Edits to a minibinder against a Deinococcus antitoxin domain protein

The target was the antitoxin Xre/MbcA/ParS-like toxin-binding domain-containing protein from Deinococcus sp. Leaf326.

Target sequence: MMTTIPGSKPIMLVNGVPIYPQEERTTPVTEAEVEQLALTLTGSAQSAHAWMDRPNVTLRGQTPREAVRAGQGQRAVGILQAF

Starting binder: SEEEEELRELERYIEEAAEIRREVERGGDPEEAAVDALNVTAAFKFRVRDLLERSEDPEVKRRARRLRLIFRRKAERLKALIRRKLEEEAEAAS

Computed backbone of the complex, before any changes:
């Protein structure tokens, strides 16, 4: 499964699976990928799940899950990359 | 001025990070704190980046860079505290 451009550097590894920036992806980021990144960064599956469903001022009031479903998941990744 | 107001907004985010830390220290829920820390960090970083990119005033830029350094130190401490508290909860539940 090819989700990135060859030679790309991942943002991080999640359970051994690399996560890549949007500019280097061939497919949109998924809800599962965003939630996994949040889990890795917080260290808590419960915090990651709650974050996915909390309205976010940086997303203009959308939740991260809503942003992903609207095709704007890279905005949610940007929040996590700032962490 | 508008840039002065942006600098005050950055200071408010720094205080918010400090309040999240104080709440965790008082026994507040570290899982809620992790969510809050994610959000305040992004809000600060995007605002300070935007101000540094747009401002033509060297003094505003110097002040923004100082606030960025202060925030980075506070955010690092906050994240370490939250991680420790989450680990303590996980161990207590096992």
């Amino acid at each position: 499964m090819m989700t990135t451009i060859p030679g790309s550097k991942p943002i991080m590894l999640v359970n051994g699976v690399p996560i890549y920036p949007q500019e280097e992806r061939t497919t949109p980021v998924t809800e599962a990928e965003v939630e996994q990144l949040a889990l890795t960064l917080t260290g808590s599956a419960q915090s990651a799940h709650a974050w996915m469903d909390r309205p976010n001022v940086t997303l203009r009031g959308q939740t991260p899950r809503e942003a992903v479903r609207a095709g704007q998941g890279q905005r949610a990744v940007g929040i996590l990359q700032a962490f | 001025s508008e840039e002065e107001e942006e600098l005050r907004e950055l200071e408010r985010y720094i205080e918010e990070a400090a309040e999240i830390r104080r709440e965790v220290e008082r026994g507040g829920d570290p899982e809620e704190a992790a969510v809050d820390a994610l959000n305040v960090t992004a809000a600060f970083k995007f605002r300070v980046r935007d101000l540094l990119e747009r401002s033509e005033d060297p003094e505003v830029k110097r002040r923004a860079r100082r606030l960025r350094l202060i925030f980075r130190r506070k955010a690092e401490r906050l994240k370490a505290l939250i991680r420790r508290k989450l680990e303590e909860e996980a161990e207590a539940a096992s």

Every structure and outcome here was computed, and none was confirmed by experiment.

1. The edit A34->H, placed in the starting design, was predicted to be unfavorable to binding. Histidine, on the binder's second helix, lay against target T42 as alanine had. Binder F46 gained contact with target G78, but binder L38 left target T42, and binder E31 and R83 lost their hydrogen bonds to target Q46 and the target L41 backbone. The larger ring probably disturbed a close fit.

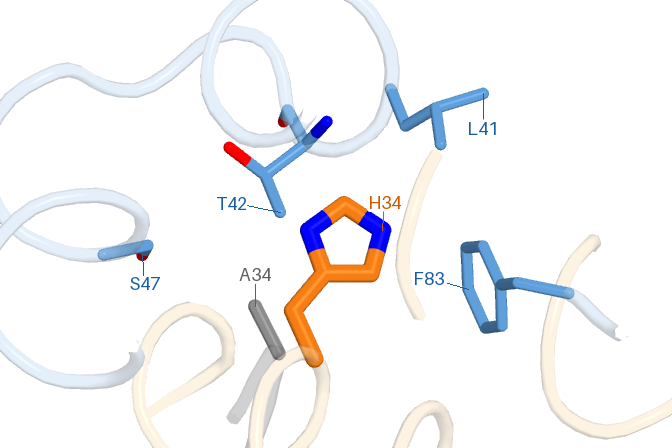
A34->H beside target L41, T42, S47 and F83, with the old side chain gray, the new one orange and the target's residues blue. In every panel, a dashed line is a polar contact in that particular model; the text goes by what most predictions agree on, which may be fewer bonds.

2. Introducing E31->Y and L38->Q was predicted to lower binding sharply. Binder E31 had hydrogen-bonded to target Q46, and binder L38 had nestled among target T42, W51, L80 and F83. The mutant could not be placed reliably on the target. A polar amide would plausibly suit that largely hydrophobic patch poorly, although the tyrosine may also have contributed.

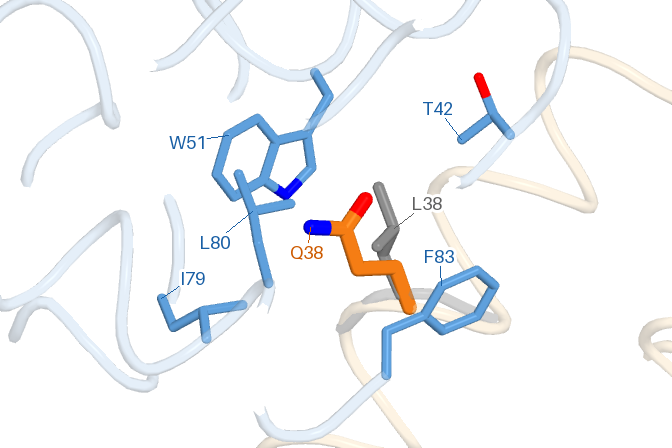
L38->Q, laid onto the earlier design's pose, among target T42, W51, I79, L80 and F83.

3. Carrying A34->S and V35->A, the binder formed a predicted interaction far weaker than that of the best design so far, still the starting one. Binder A34 had rested on target T42, and V35 against target S47, W51 and R54. No dependable binding geometry emerged. Trimming the valine removed nonpolar surface and serine added a hydroxyl at a close contact, so either could have been costly.

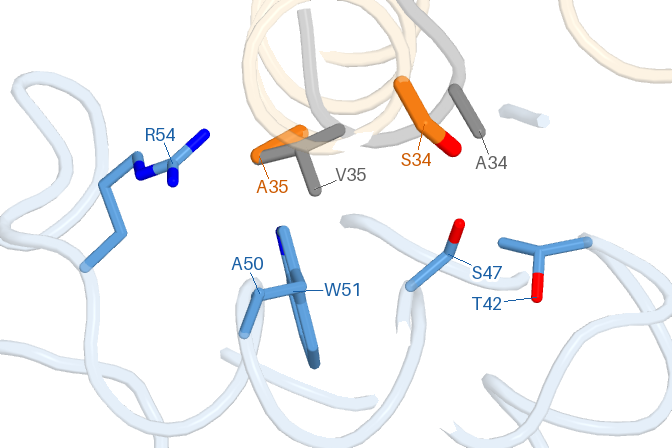
V35->A and A34->S near target T42, S47, A50, W51 and R54.

4. With L38->I and E53->M in place, the target was predicted to be engaged far better than by the best design so far, and both edits were carried forward. Binder I38 kept leucine's contacts with target W51, L80 and F83, though not with T42 in this model. Neither residue at binder position 53 touched the target consistently, and binder R83 lost its bond to the target L41 backbone. Isoleucine's branching may have fitted the patch better, but the contacts did not explain the gain, and neither edit was tested alone.

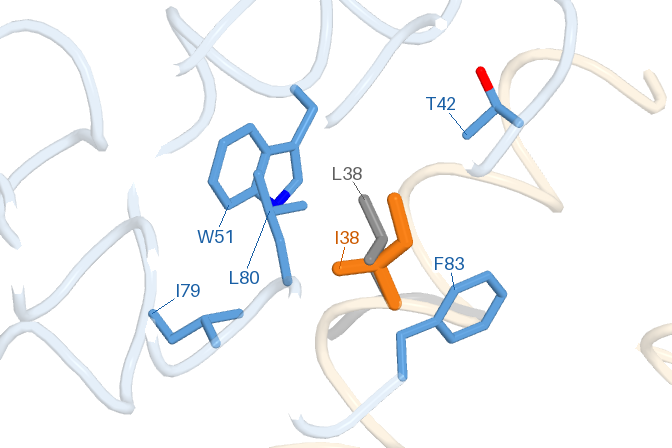
L38->I among target T42, W51, I79, L80 and F83.

5. The mutant with A37->L and D50->Y was compared with the best design so far, and its predicted binding was judged far worse. Binder A37 had lain against target F83, while binder D50 had only grazed target N15. Both replacements added hydrophobic bulk, but the mutant's placement was too uncertain to show which had interfered.

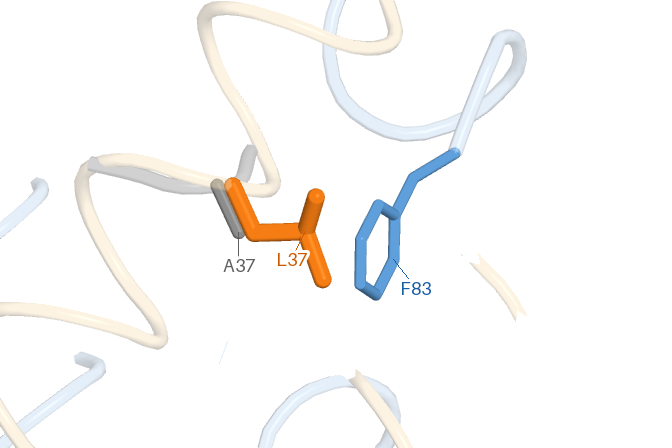
A37->L beside target F83.

6. The prediction for Y13->F with F46->H was a much worse binder. Binder F46, on the second helix, had spread across target G16, P18, T58, I79 and A82, whereas histidine merely brushed target G78. On the first helix, position 13 gave up only a faint contact with target V57. Losing the broad nonpolar contact of F46 was the likelier cause, though it was not isolated.

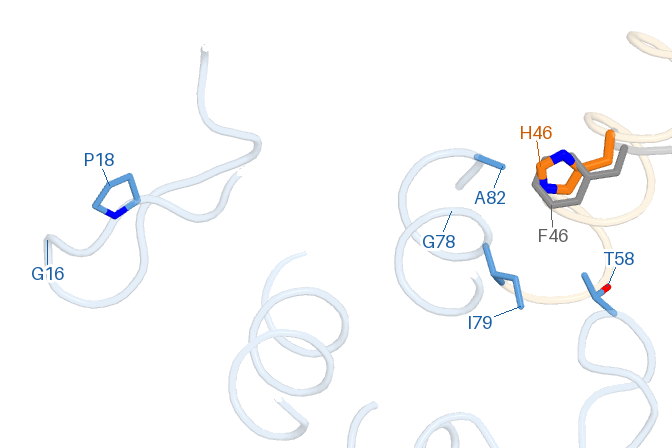
F46->H near target G16, P18, T58, G78, I79 and A82.

7. The edits E31->H and R49->H, placed in the best design so far, appeared favorable to predicted binding, and both were kept. Like the glutamate, binder H31 lay against target Q46 and made a backbone hydrogen bond with target S47, but it added hydrogen bonds to target S44 and S47. Binder position 49 lost a marginal contact with target L13. Imidazole can donate and accept hydrogen bonds, which may have suited these serines, although the credit belonged to the pair.

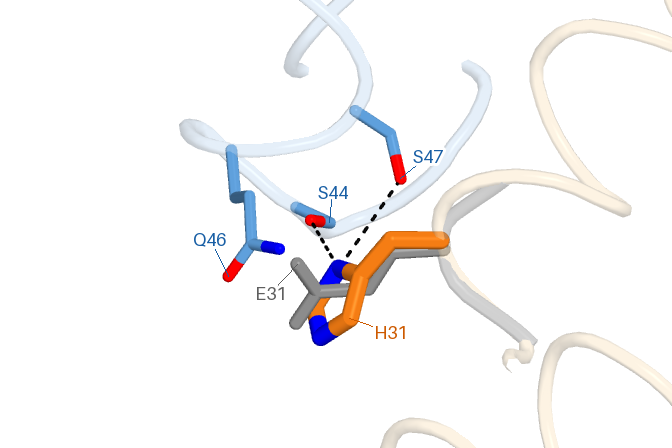
E31->H beside target S44, Q46 and S47.

8. Introducing I38->W and T41->M was expected to weaken binding greatly. Binder I38 had by now been modelled against target T42 as well as W51, L80 and F83, and binder T41 also leaned on F83. The mutant found no well-defined position. Two larger side chains beside the same target ring may have overcrowded it, despite their hydrophobic character.

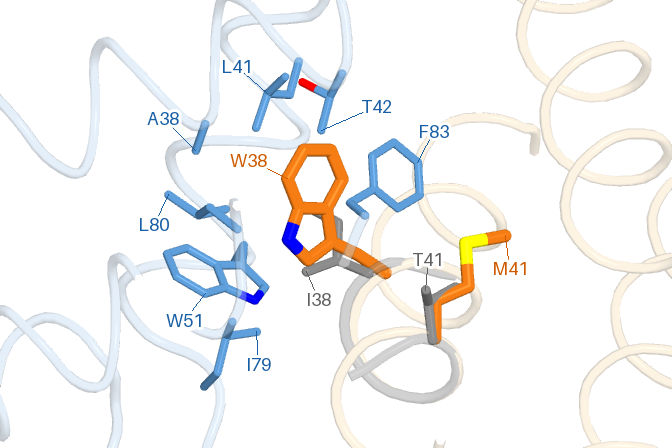
I38->W and T41->M near target A38, L41, T42, W51, I79, L80 and F83.

9. Carrying A43->V and K79->L, the binder made a much weaker computed interaction than the best design so far. Binder K79, on the third helix, had lain along target F83 and hydrogen-bonded to its backbone. Leucine kept the contact but could not make the bond. Binder position 43 skimmed target T58 before and after. The missing bond may have mattered, as may valine's lower preference for helices.

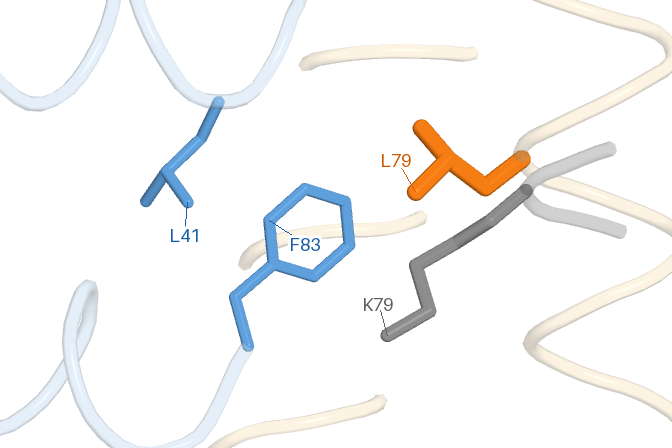
K79->L near target L41 and F83.

10. With H31->Q and A42->Y in place, the target was engaged far worse in the prediction than by the best design so far. Binder H31 had bonded to target S44 and S47, and binder A42 had sat against target I79. No trustworthy arrangement was found. Since glutamine can still form hydrogen bonds, crowding by tyrosine in an alanine's space was a reasonable but unproven explanation.

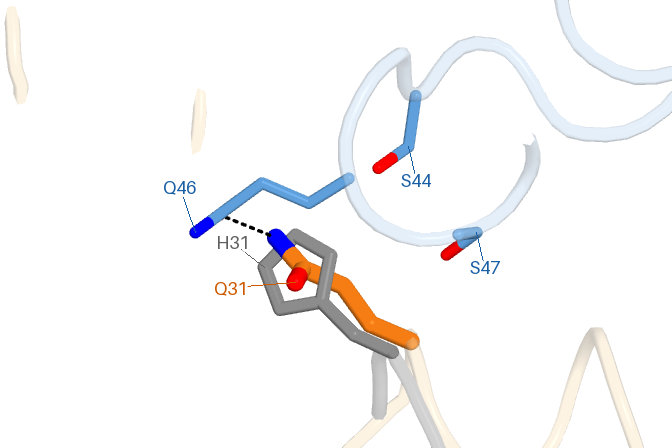
H31->Q beside target S44, Q46 and S47.

11. The mutant with I38->T and A42->V was assessed against the best design so far, and its modelled binding came out far worse. Its position on the target was unresolved. Threonine retained isoleucine's branching but offered a smaller, more polar surface to the patch around target W51, while valine added bulk where alanine had met target I79. Either could have spoiled the fit.

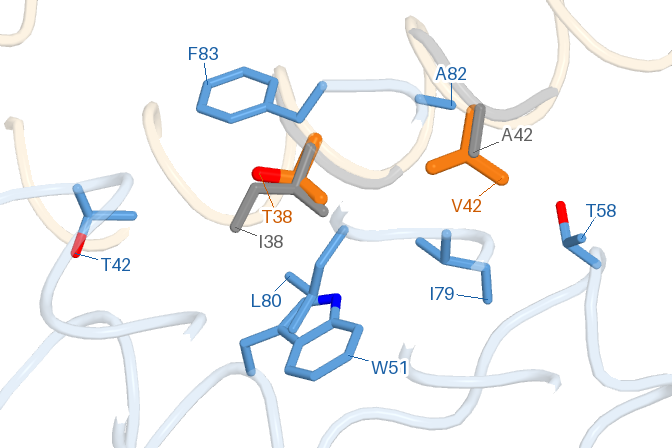
I38->T and A42->V, laid onto the earlier design's pose, near target T42, W51, T58, I79, L80, A82 and F83.

12. For H31->L with I38->L, the forecast was a far poorer binder, with no reliable placement. Leucine at binder position 31 could not reproduce histidine's side-chain hydrogen bonds to the target serines. Leucine at position 38 had occupied the hydrophobic patch in the starting design, so it was an unlikely sole cause, though the reversion may have surrendered some of the earlier gain.

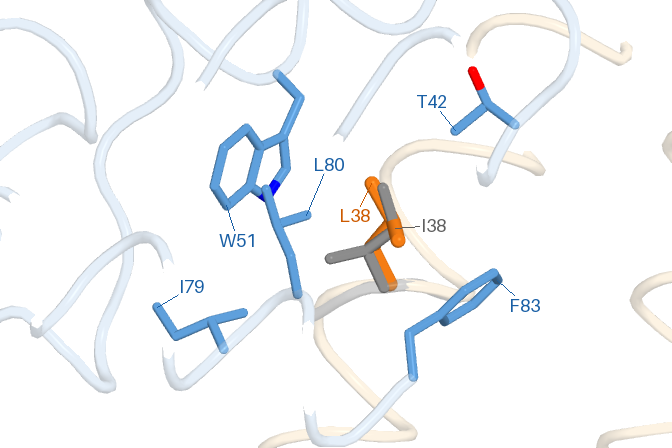
I38->L among target T42, W51, I79, L80 and F83.

13. The edit L86->M, placed in the best design so far, seemed favorable to predicted binding and was carried forward. On the binder's third helix, methionine rested against target S44 just as leucine had. Binder H31 lost a hydrogen bond to target S47, and binder V35 a contact with target A50. The flexible, unbranched side chain may have settled better against the S44 loop, but the contacts did not account for the improvement.

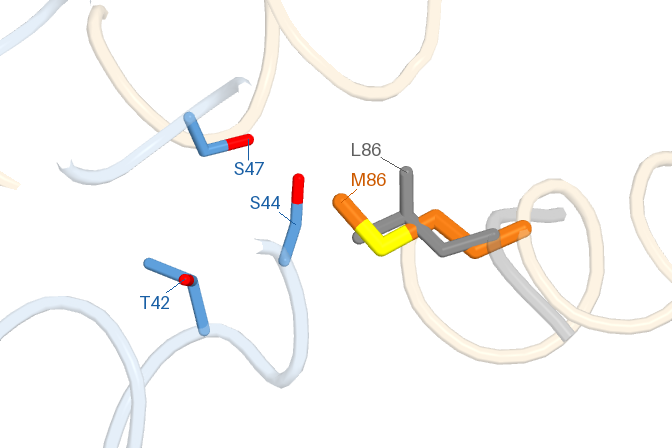
L86->M near target T42, S44 and S47.

14. Introducing V35->N and K79->M was predicted to reduce binding steeply. Binder N35 stayed against target W51 and R54 but left S47. Binder M79 touched target T42 and F83 but lacked lysine's backbone bond. Binder H31 and M86 also lost their interactions with target S44, and I38 its contact with target T42. This suggested a loosening of that side of the interface, attributable to either edit.

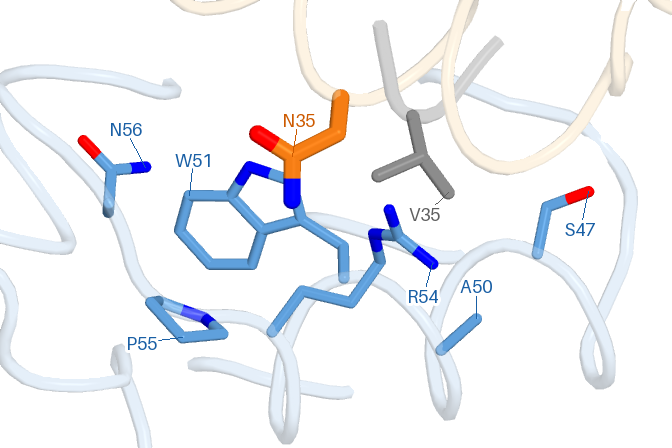
V35->N near target S47, A50, W51, R54, P55 and N56.

15. Carrying A37->E, the binder formed a predicted interaction that roughly matched that of the best design so far, and the edit was not kept. Glutamate lay against target F83 as alanine had, so bulk at binder position 37 was not harmful in itself. Binder K79 lost its hydrogen bond to the target F83 backbone without evident cost, making that bond a doubtful sole explanation for mutants 9 and 14.

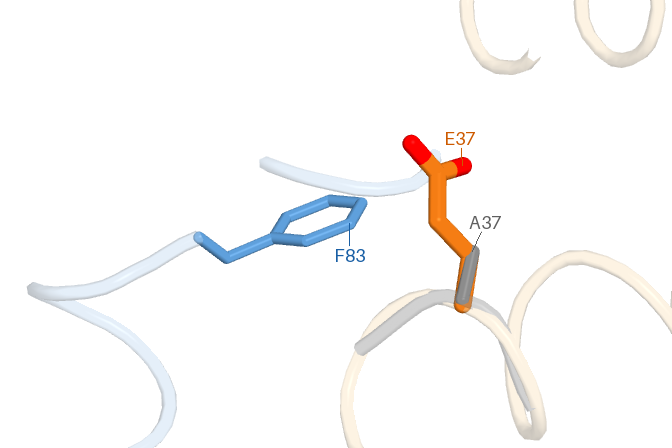
A37->E beside target F83.

16. With E32->L and A42->R in place, modelled engagement of the target was far worse than for the best design so far. Binder E32 had formed a salt bridge with target R54, whereas leucine made no lasting contact. Binder R42 still met target I79, but the binder shifted and its F46 came away from target T58 and I79. Both the lost charge pair and the arginine's bulk plausibly contributed.

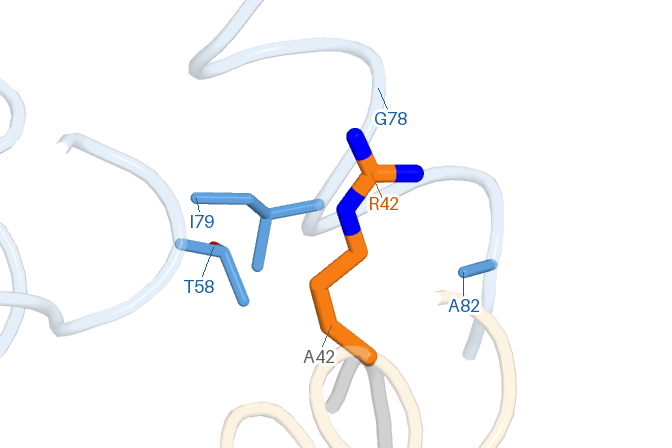
A42->R near target T58, G78, I79 and A82.

The best design overall was mutant 13, which combined L38->I, E53->M, E31->H, R49->H and L86->M. It was predicted to bind far better than the starting design, through a confidently modelled interface.

Final binder: SEEEEELRELERYIEEAAEIRREVERGGDPHEAAVDAINVTAAFKFRVHDLLMRSEDPEVKRRARRLRLIFRRKAERLKALIRRKMEEEAEAAS

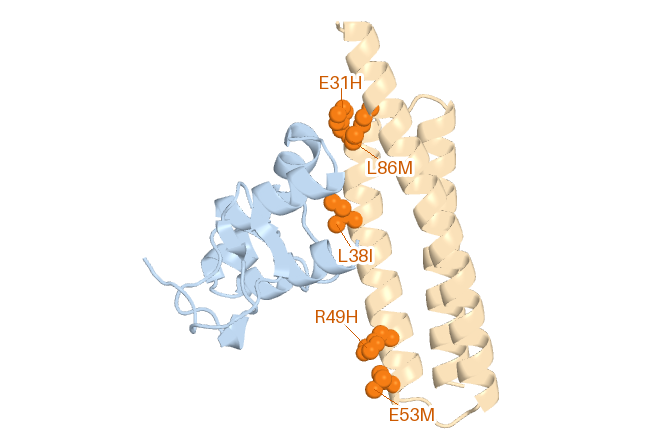
The final complex, with the target pale blue, the binder pale orange and the side chains that differ from the start as orange spheres.

The predictions favored a binder whose second helix laid closely fitting nonpolar side chains on the target. Binder I38 met target T42, W51, L80 and F83, V35 met target S47, W51 and R54, and F46 covered target T58, I79 and A82. Alanine suited binder positions 34 and 42, facing target T42 and I79, while position 37 tolerated glutamate.

Polar partners surrounded this core. Binder H31 bonded to target S44, and the acidic E32 and D36 paired with target R54. Binder N39 bonded to target W51 and N56, and K45 to the target A82 backbone, although D36, N39 and K45 were never varied. From the third helix, K79 lay along target F83, and methionine was preferred to leucine at position 86, against target S44.

The predictions discouraged enlarging binder positions 34 and 42, putting polar or oversized residues at 38, and giving up V35, F46, K79, the acid at 32 or hydrogen bonding at 31. Apart from A34->H, these warnings came from paired edits, so they were less certain for any single position.